# Mutations in a minibinder designed against a Chloroflexota ester cyclase

The target was an ester cyclase from a Chloroflexota bacterium.

Target sequence: MTSAYRDSVERITKMFSTGDTSTAAAVLAPNYLDHQGLGEPVQGSGGFEDVVAAARRSYDELAVRIVDAVAEGDKIAVRLRWNGRRGGKAVVRETIDLLRLENGKVVEHWGSHLWTSEESAGGAPSQG

Starting minibinder: SEEEEAARLTKKYLRKIVRLMNKGAPESEINYYKNKLYDALKVLGIKASGDDEELADLFIEVLI

In silico complex, binder last:
């Protein structure tokens, strides 16, 4: 299963991991909708850039990778691992994310938090 | 509803704040929108301390 869909998601995770969104318009459709969170969907590659910027400001260090992926039809579901650092402490988070692709570009995203674990003063991550 | 509008404003102001931070906008401008954010959170019954850790938590919960 060649996964052009997986490649698109890897490009997205790399933008989160580096903060470099200069190629966002090549990965995301102009009519991209991000249904994450409350309120109106975030729109377009500009909206995606806001989300990446928010992620980069929420962590001192951040790396995001695909842990698991299942694709069928025009959709890919991924389990993502977010390895971050905040205030000198490790923060590890997993999410489940569904993406819809059209004409080789990501056109929609829905995501859900799975769990968060944060390093405590005693070295043990806390659960979020 | 009032809660739906407050949720919409919360997301709107968080996006504005992150764009201003990314552009290196003056702290006074960022604080103006932080105050707007805190007003919306109050309607939602969310207590706001105003520190940076709280802001990071909101980014994660609402946008990411």
């Amino acid at each position: 299963m060649t996964s052009a869909y997986r490649d698109s998601v890897e490009r997205i995770t790399k933008m989160f991991s580096t903060g470099d969104t200069s190629t966002a318009a090549a990965v995301l459709a102009p009519n991209y909708l991000d249904h994450q969170g409350l309120g109106e969907p975030v729109q377009g590659s500009g909206g995606f850039e806001d989300v990446v910027a928010a992620a980069r400001r929420s962590y001192d260090e951040l790396a995001v990778r695909i842990v698991d992926a299942v694709a069928e039809g025009d959709k890919i579901a991924v389990r993502l691992r977010w390895n971050g650092r905040r205030g000198g402490k490790a923060v590890v988070r997993e999410t489940i994310d569904l993406l819809r692709l059209e004409n080789g570009k990501v056109v929609e995203h829905w995501g859900s938090h799975l769990w968060t674990s944060e390093e405590s003063a005693g070295g043990a991550p806390s659960q979020g | 509803s009032e809660e739906e509008e407050a949720a919409r404003l919360t997301k709107k102001y968080l996006r504005k704040i992150v764009r201003l931070m990314n552009k290196g906008a003056p702290e006074s401008e960022i604080n103006y929108y932080k105050n707007k954010l805190y007003d919306a959170l109050k309607v939602l019954g969310i207590k706001a301390s105003g520190d940076d850790e709280e802001l990071a938590d909101l980014f994660i919960e609402v946008l990411i």

All structures and outcomes described here were computed, and none was measured.

## Asn22Asp/Ile64Leu

In the starting binder, Asn22 of helix 1 had no stable contact, while the terminal Ile64 rested against target Ala54, Ala55 and Trp82. Under Asn22Asp/Ile64Leu, predicted affinity went up, and this candidate became the current lead. Asp22 formed a salt bridge with target Arg57, and Leu64 stayed against Ala55 while its backbone hydrogen-bonded to target Gln36 and Arg93. The new charge pair plausibly helped, although neither mutation was tested alone.

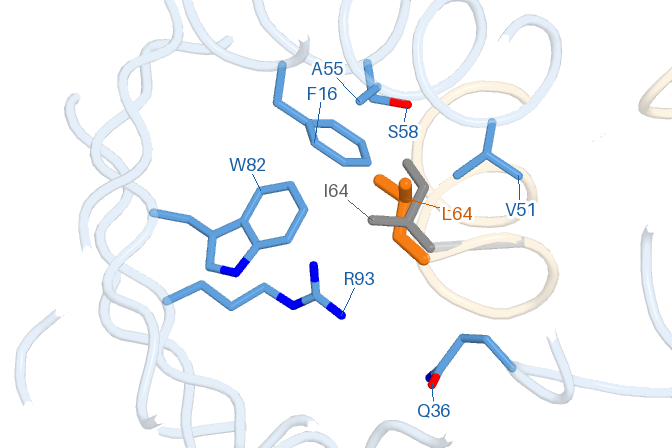
Ile64Leu near target Gln36, Ala55, Trp82 and Arg93, with the old side chain gray, the new one orange and target residues blue. Throughout, dashed lines are the polar contacts of just the one model drawn; the text follows the consensus of the predictions, so the two can differ.

## Ala7Val/Arg19Phe/Ala56Met

In helix 1, Ala7 touched target Leu38 and Arg19 formed a salt bridge with target Asp50; in helix 3, Ala56 lay against target Ser58, bonding through its backbone. These mutations sharply decreased predicted affinity. No reliable complex emerged, so lost charge and crowding at the alanine sites remained only possible explanations.

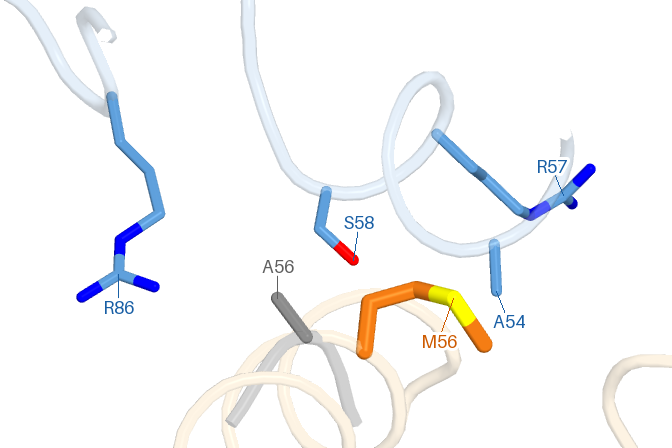
Ala56Met beside target Arg57 and Ser58.

## Lys11Arg/Val62Ile

Lys11, in helix 1, hydrogen-bonded to the backbone of target Gln36, Leu38 and Glu40, while Val62, in helix 3, touched Leu38. Carrying both mutations, the binder was predicted to attach far less firmly. Arg11 missed Gln36, and Ile62 made no lasting contact. Lysine's compact ammonium group may fit this loop better than a broad guanidinium.

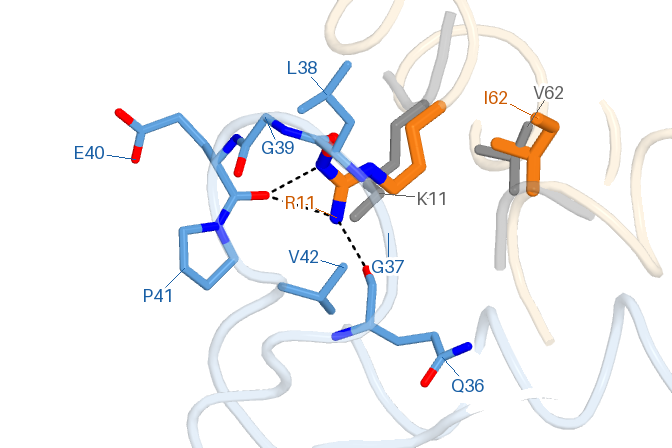
Lys11Arg and Val62Ile beside the target loop from Gln36 to Val42.

## Arg19Gln/Leu44Met/Ile60Met

Arg19 paired with target Asp50, Leu44 in helix 2 grazed target Leu38, and Ile60 in helix 3 lay against target Ser58, Tyr59 and Arg86. The predicted consequence for complex formation was a loss. Gln19 offered Asp50 a neutral hydrogen bond, Met44 remained peripheral, and Met60 touched Tyr59 and target Arg93, which lost its bond to the binder's Leu64. Weaker charge pairing or altered packing could have been responsible.

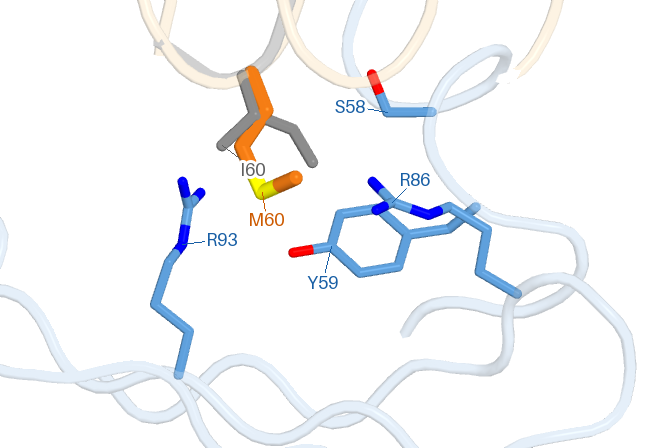
Ile60Met among target Ser58, Tyr59, Arg86 and Arg93.

## Arg15Glu/Asp57Gln

Arg15 in helix 1 and Asp57 in helix 3 formed salt bridges with target Asp50 and Arg86, respectively. In the prediction, this candidate bound about as tightly as the current lead, which was retained. Glu15 still touched target Val42, and Gln57 hydrogen-bonded to Arg86. Neither salt bridge therefore seemed essential.

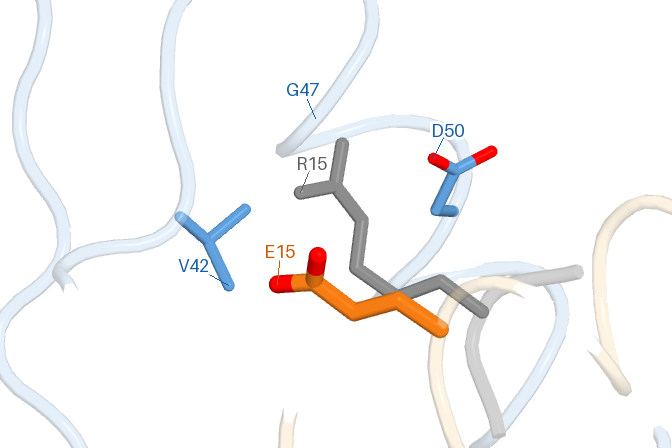
Arg15Glu near target Val42 and Asp50.

## Ala56Ser/Glu61Ser/Val62Glu

Along helix 3, Ala56 met target Ser58, Glu61 brushed target Gly37, and Val62 touched target Leu38. The binding prediction was a large loss. The candidate could not be placed reliably, although a charge beside hydrophobic Leu38 and serine's poor helix propensity were both plausible costs.

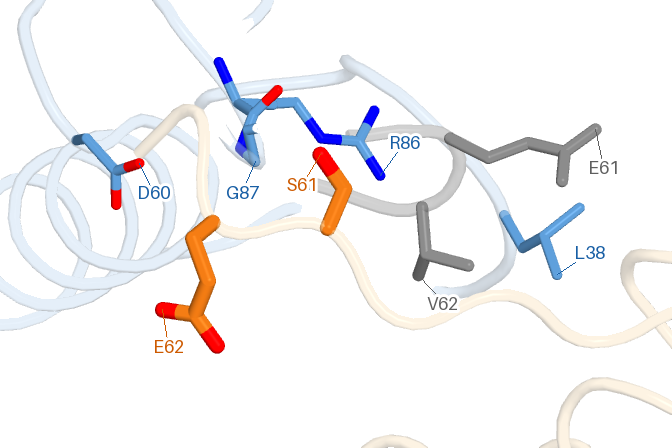
Val62Glu and Glu61Ser laid onto the current lead's pose, near target Leu38 and Arg86.

## Arg19Phe/Leu63Val

Arg19 paired with target Asp50, while Leu63, ending helix 3, lightly touched target Gln36, Val42, Val51 and Ala54. Under these mutations, predicted affinity fell steeply. As with the earlier Phe19 candidate, no dependable binding mode appeared, suggesting that an aromatic ring was a poor partner for Asp50.

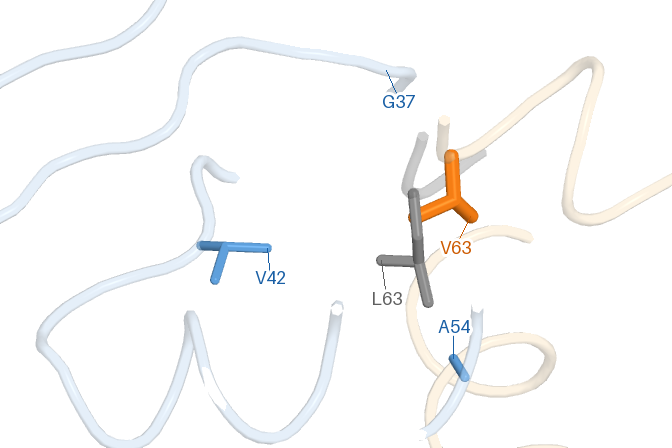
Leu63Val near target Gly37, Val42 and Ala54.

## Ala56Gly/Phe59Tyr/Leu64Val

Ala56 contacted target Ser58, Phe59 in helix 3 covered target Ala54, and Leu64 touched target Ala55 while its backbone bonded to target Gln36 and Arg93. Together, the mutations greatly decreased predicted affinity. The model gave no trustworthy arrangement; glycine may have loosened the helix, or valine may have been too short.

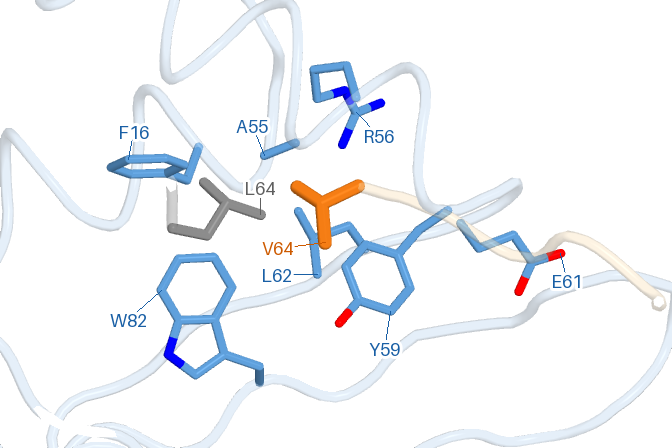
Leu64Val laid onto the current lead's pose, near target Phe16, Ala55 and Trp82.

## Glu3Ile/Ala48Phe/Leu64Ile

Glu3 in helix 1 and Ala48 in a loop had no persistent target contacts, whereas Leu64 met target Ala55, Gln36 and Arg93. Carrying these mutations, the binder was predicted to attach more firmly, and it became the current lead. Ile64 gave up the backbone bonds and regained the original packing on target Ala54, Ala55 and Trp82. Ile3 and Phe48 stayed off the interface, so the contacts did not clearly explain the gain.

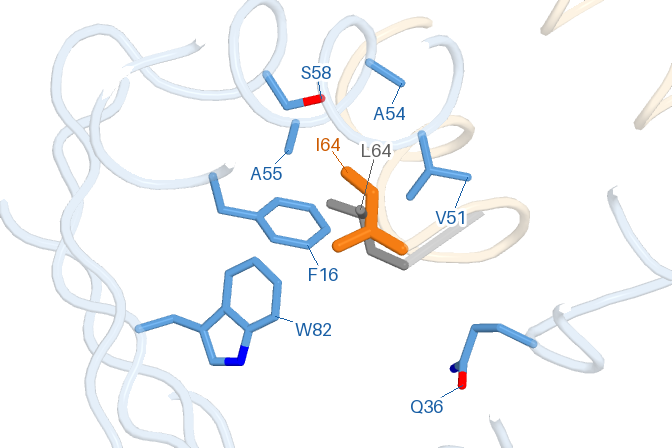
Leu64Ile near target Ala54, Ala55 and Trp82.

## Lys47Gly/Gly50Lys

The binder's loop residues Lys47 and Gly50 had no lasting contact with the target. The predicted consequence of exchanging them was a large loss. No credible complex was obtained, and contacts could not explain why. The loop may have needed glycine's unusual backbone angles at position 50.

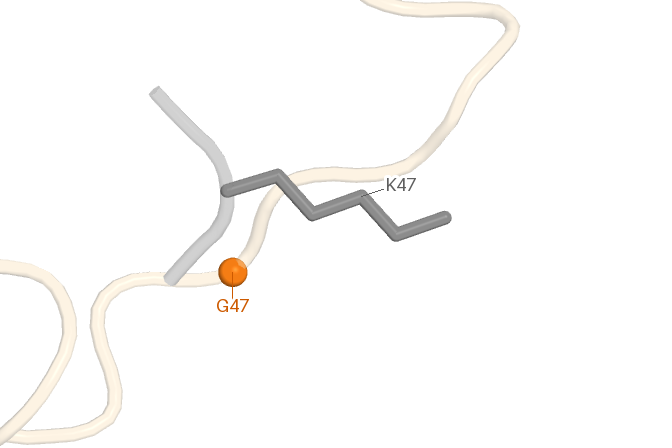
Lys47Gly laid onto the current lead's pose, with no target residue close enough to draw.

## Ala7Asp/Arg8Glu

In helix 1, Ala7 rested on target Leu38 and Arg8 on target Glu40. This candidate was predicted to bind far less tightly than the current lead. The binder shifted, Asp7 only skimmed Leu38, and Glu8 bonded to the backbone of Glu40 but came close to its negative charge. Repulsion and poorer hydrophobic contact probably contributed.

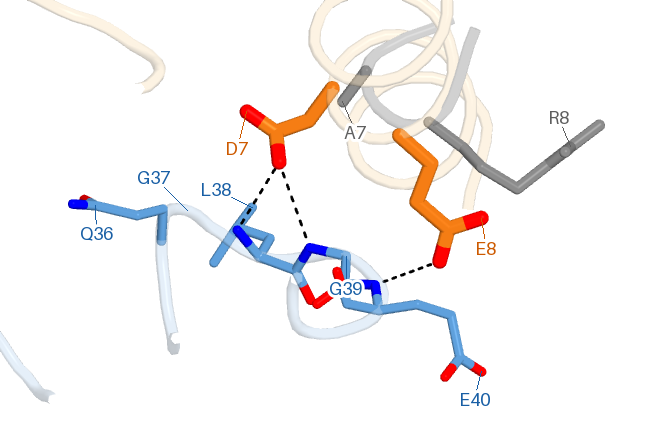
Ala7Asp and Arg8Glu beside target Leu38, Gly39 and Glu40.

## Ala7Leu/Arg15Lys

Ala7 touched target Leu38, and Arg15 lay on target Val42 while pairing with target Asp50. The binding prediction was a large loss. Leu7 still met Leu38, but Lys15 only grazed Val42, and the binder's Lys11 and Asp22 lost their bonds to Leu38 and target Arg57, respectively. Since Glu15 had been tolerated, the missing Asp50 bridge was an unlikely sole cause; bulk at position 7 may have unsettled helix 1.

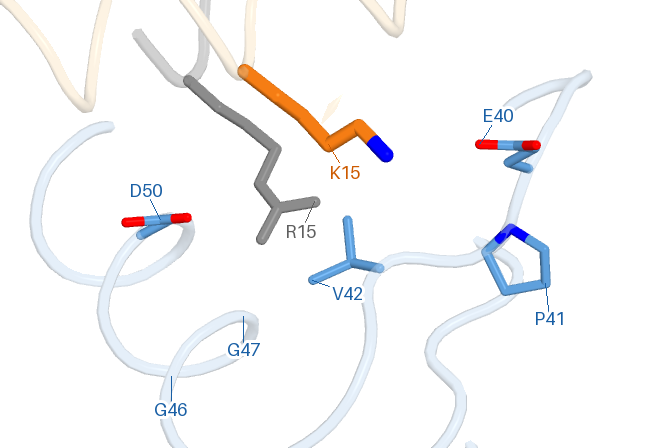
Arg15Lys near target Val42 and Asp50.

## Glu53Ala/Phe59Tyr

In helix 3, the backbone of Glu53 hydrogen-bonded to target Arg86, and Phe59 covered target Ala54. Under these mutations, predicted affinity held roughly steady, leaving the current lead in place. Ala53 hardly reached Arg86, while Tyr59 still covered Ala54. Preserving the ring apparently sufficed, making tyrosine a less likely cause of the earlier Ala56Gly/Phe59Tyr/Leu64Val loss.

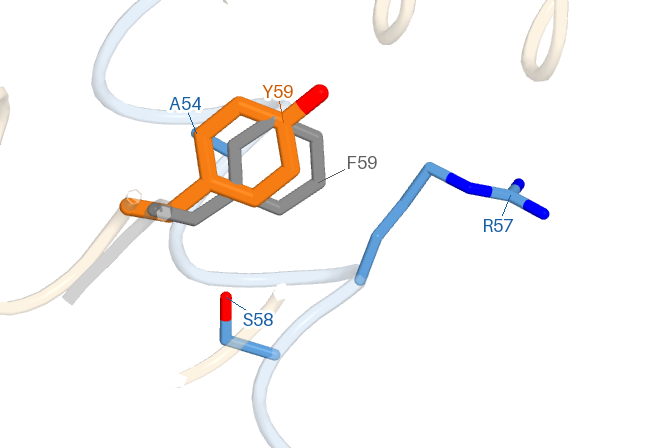
Phe59Tyr near target Ala54, Arg57 and Ser58.

## Phe59Trp/Ile64Leu

Phe59 lay on target Ala54, and Ile64 on target Ala54, Ala55 and Trp82. These mutations increased predicted affinity, and the candidate became the current lead. Trp59 spanned Ala54 and target Arg57, while Leu64 touched target Val51, Ala55 and Trp82 and bonded through its backbone to target Arg93. The binder's Val18 also reached Arg57, although Ala56 lost its bond to target Ser58. Broader coverage of the target helix probably helped, but neither mutation could be credited separately.

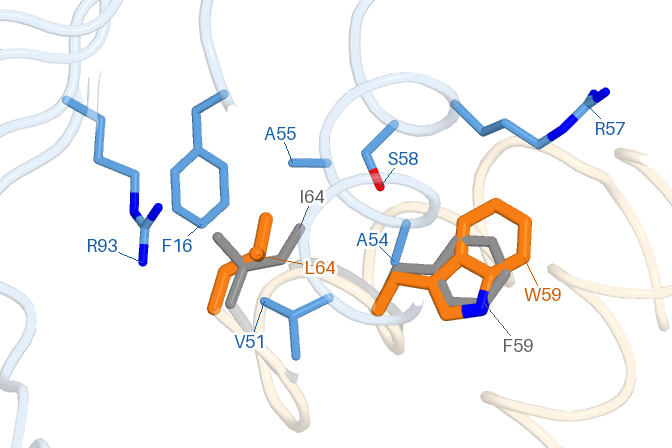
Phe59Trp and Ile64Leu near target Val51, Ala54, Ala55, Arg57 and Arg93.

## Arg8Met/Asp57Asn

Arg8 rested on target Glu40, and Asp57 formed a salt bridge with target Arg86. Carrying both mutations, the binder was predicted to attach less firmly. Met8 only brushed target Gly39, and Asn57 hydrogen-bonded to Arg86, which lost its bond to the binder's Glu53. Because neutral Gln57 had been tolerated, losing Arg8 seemed the likelier cause.

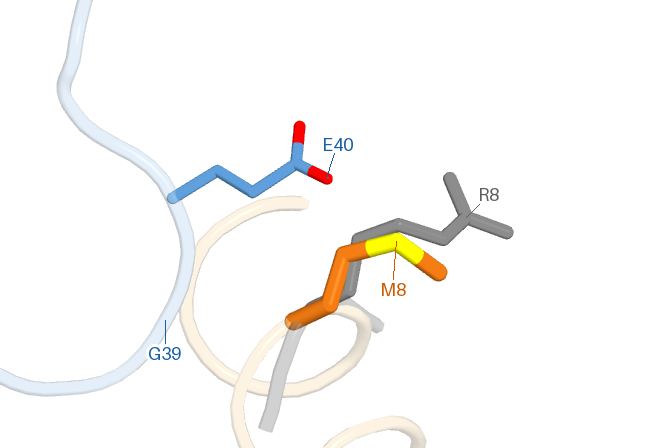
Arg8Met beside target Gly39 and Glu40.

## Lys11Phe/Arg19His/Ile60Ser

Lys11 bonded to the target loop's backbone, Arg19 paired with target Asp50, and Ile60 lay against target Ser58, Tyr59 and Arg86. The predicted consequence was a large loss. Phe11 merely touched target Gln36 and Gly37, His19 hydrogen-bonded to Asp50, and the binder's Asp22 lost its bridge to target Arg57. Ser60 hydrogen-bonded to Tyr59, Arg86 and target Arg93, which apparently could not offset the lost anchoring and packing.

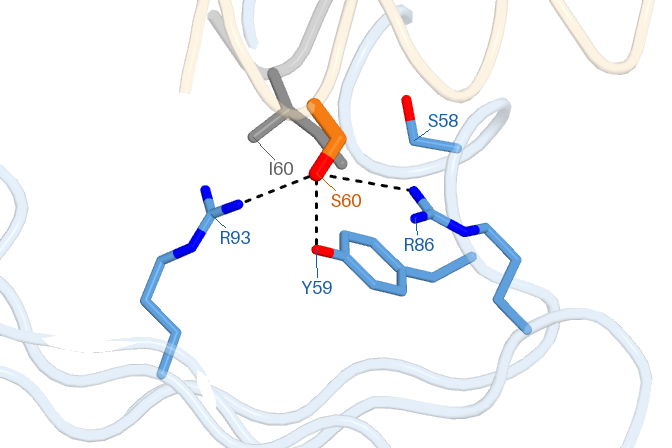
Ile60Ser among target Ser58, Tyr59, Arg86 and Arg93.

## Ala56Pro/Leu64Ile

Ala56 touched target Ser58, and Leu64 met target Val51, Ala55, Trp82 and Arg93. This candidate was predicted to bind far less tightly than the current lead, and no reliable complex was modelled. Isoleucine had served in earlier leads, so proline, which cannot donate a helical backbone hydrogen bond, was the likelier cause.

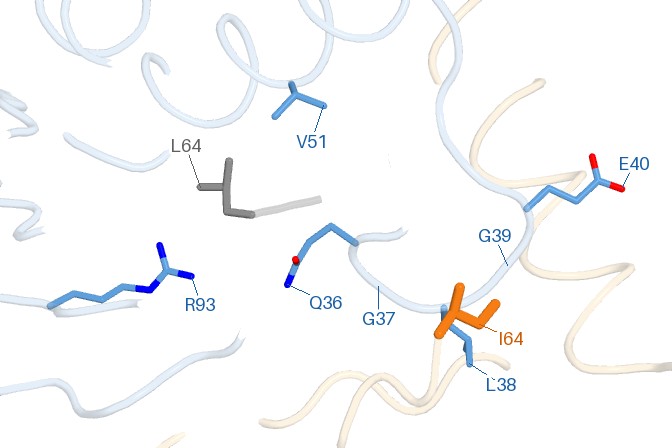
Leu64Ile laid onto the current lead's pose, near target Gln36, Val51 and Arg93.

## The resulting design and the target's preferences

The best design was the Phe59Trp/Ile64Leu candidate, which differed from the start by Glu3Ile/Asn22Asp/Ala48Phe/Phe59Trp/Ile64Leu. Its interface was modelled with confidence, and its predicted binding was far better than that of the starting binder.

Final sequence: SEIEEAARLTKKYLRKIVRLMDKGAPESEINYYKNKLYDALKVLGIKFSGDDEELADLWIEVLL

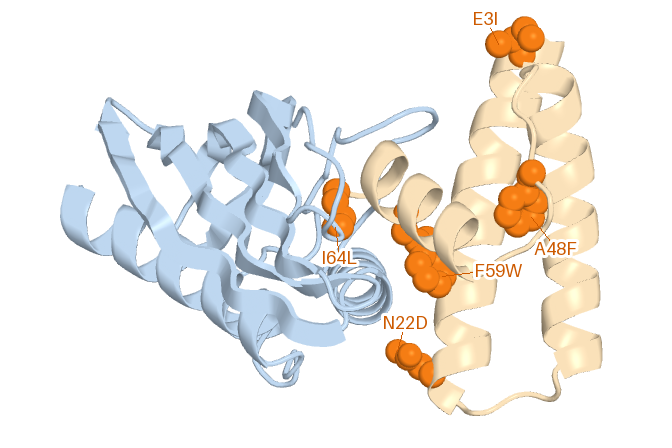
The final complex, with the target pale blue, the binder pale orange and side chains differing from the start as orange spheres.

Because mutations were always combined, preferences at single positions remained inferences. Along binder helix 1, the predictions favored a small Ala7 against target Leu38, Arg8 beside target Glu40, and Lys11 bonding to that loop's backbone. They also favored Arg19 opposite target Asp50 and Asp22 opposite target Arg57, with Val18 and Met21 packing on the same target helix.

At the binder's other end, the predictions favored Ala56 against target Ser58, a large aromatic at 59 over target Ala54 and Arg57, and Ile60 against target Tyr59. Leu63 covered target Val51, and either leucine or isoleucine suited position 64 near target Ala55 and Trp82. The salt bridges from binder positions 15 and 57 appeared more dispensable.

The predictions argued against bulk or charge at binder position 7, an acid at 8, and replacement of Lys11, Arg19, Ala56 or Val62. They also disfavored exchanging the loop residues Lys47 and Gly50, even though neither made steady contact with the target.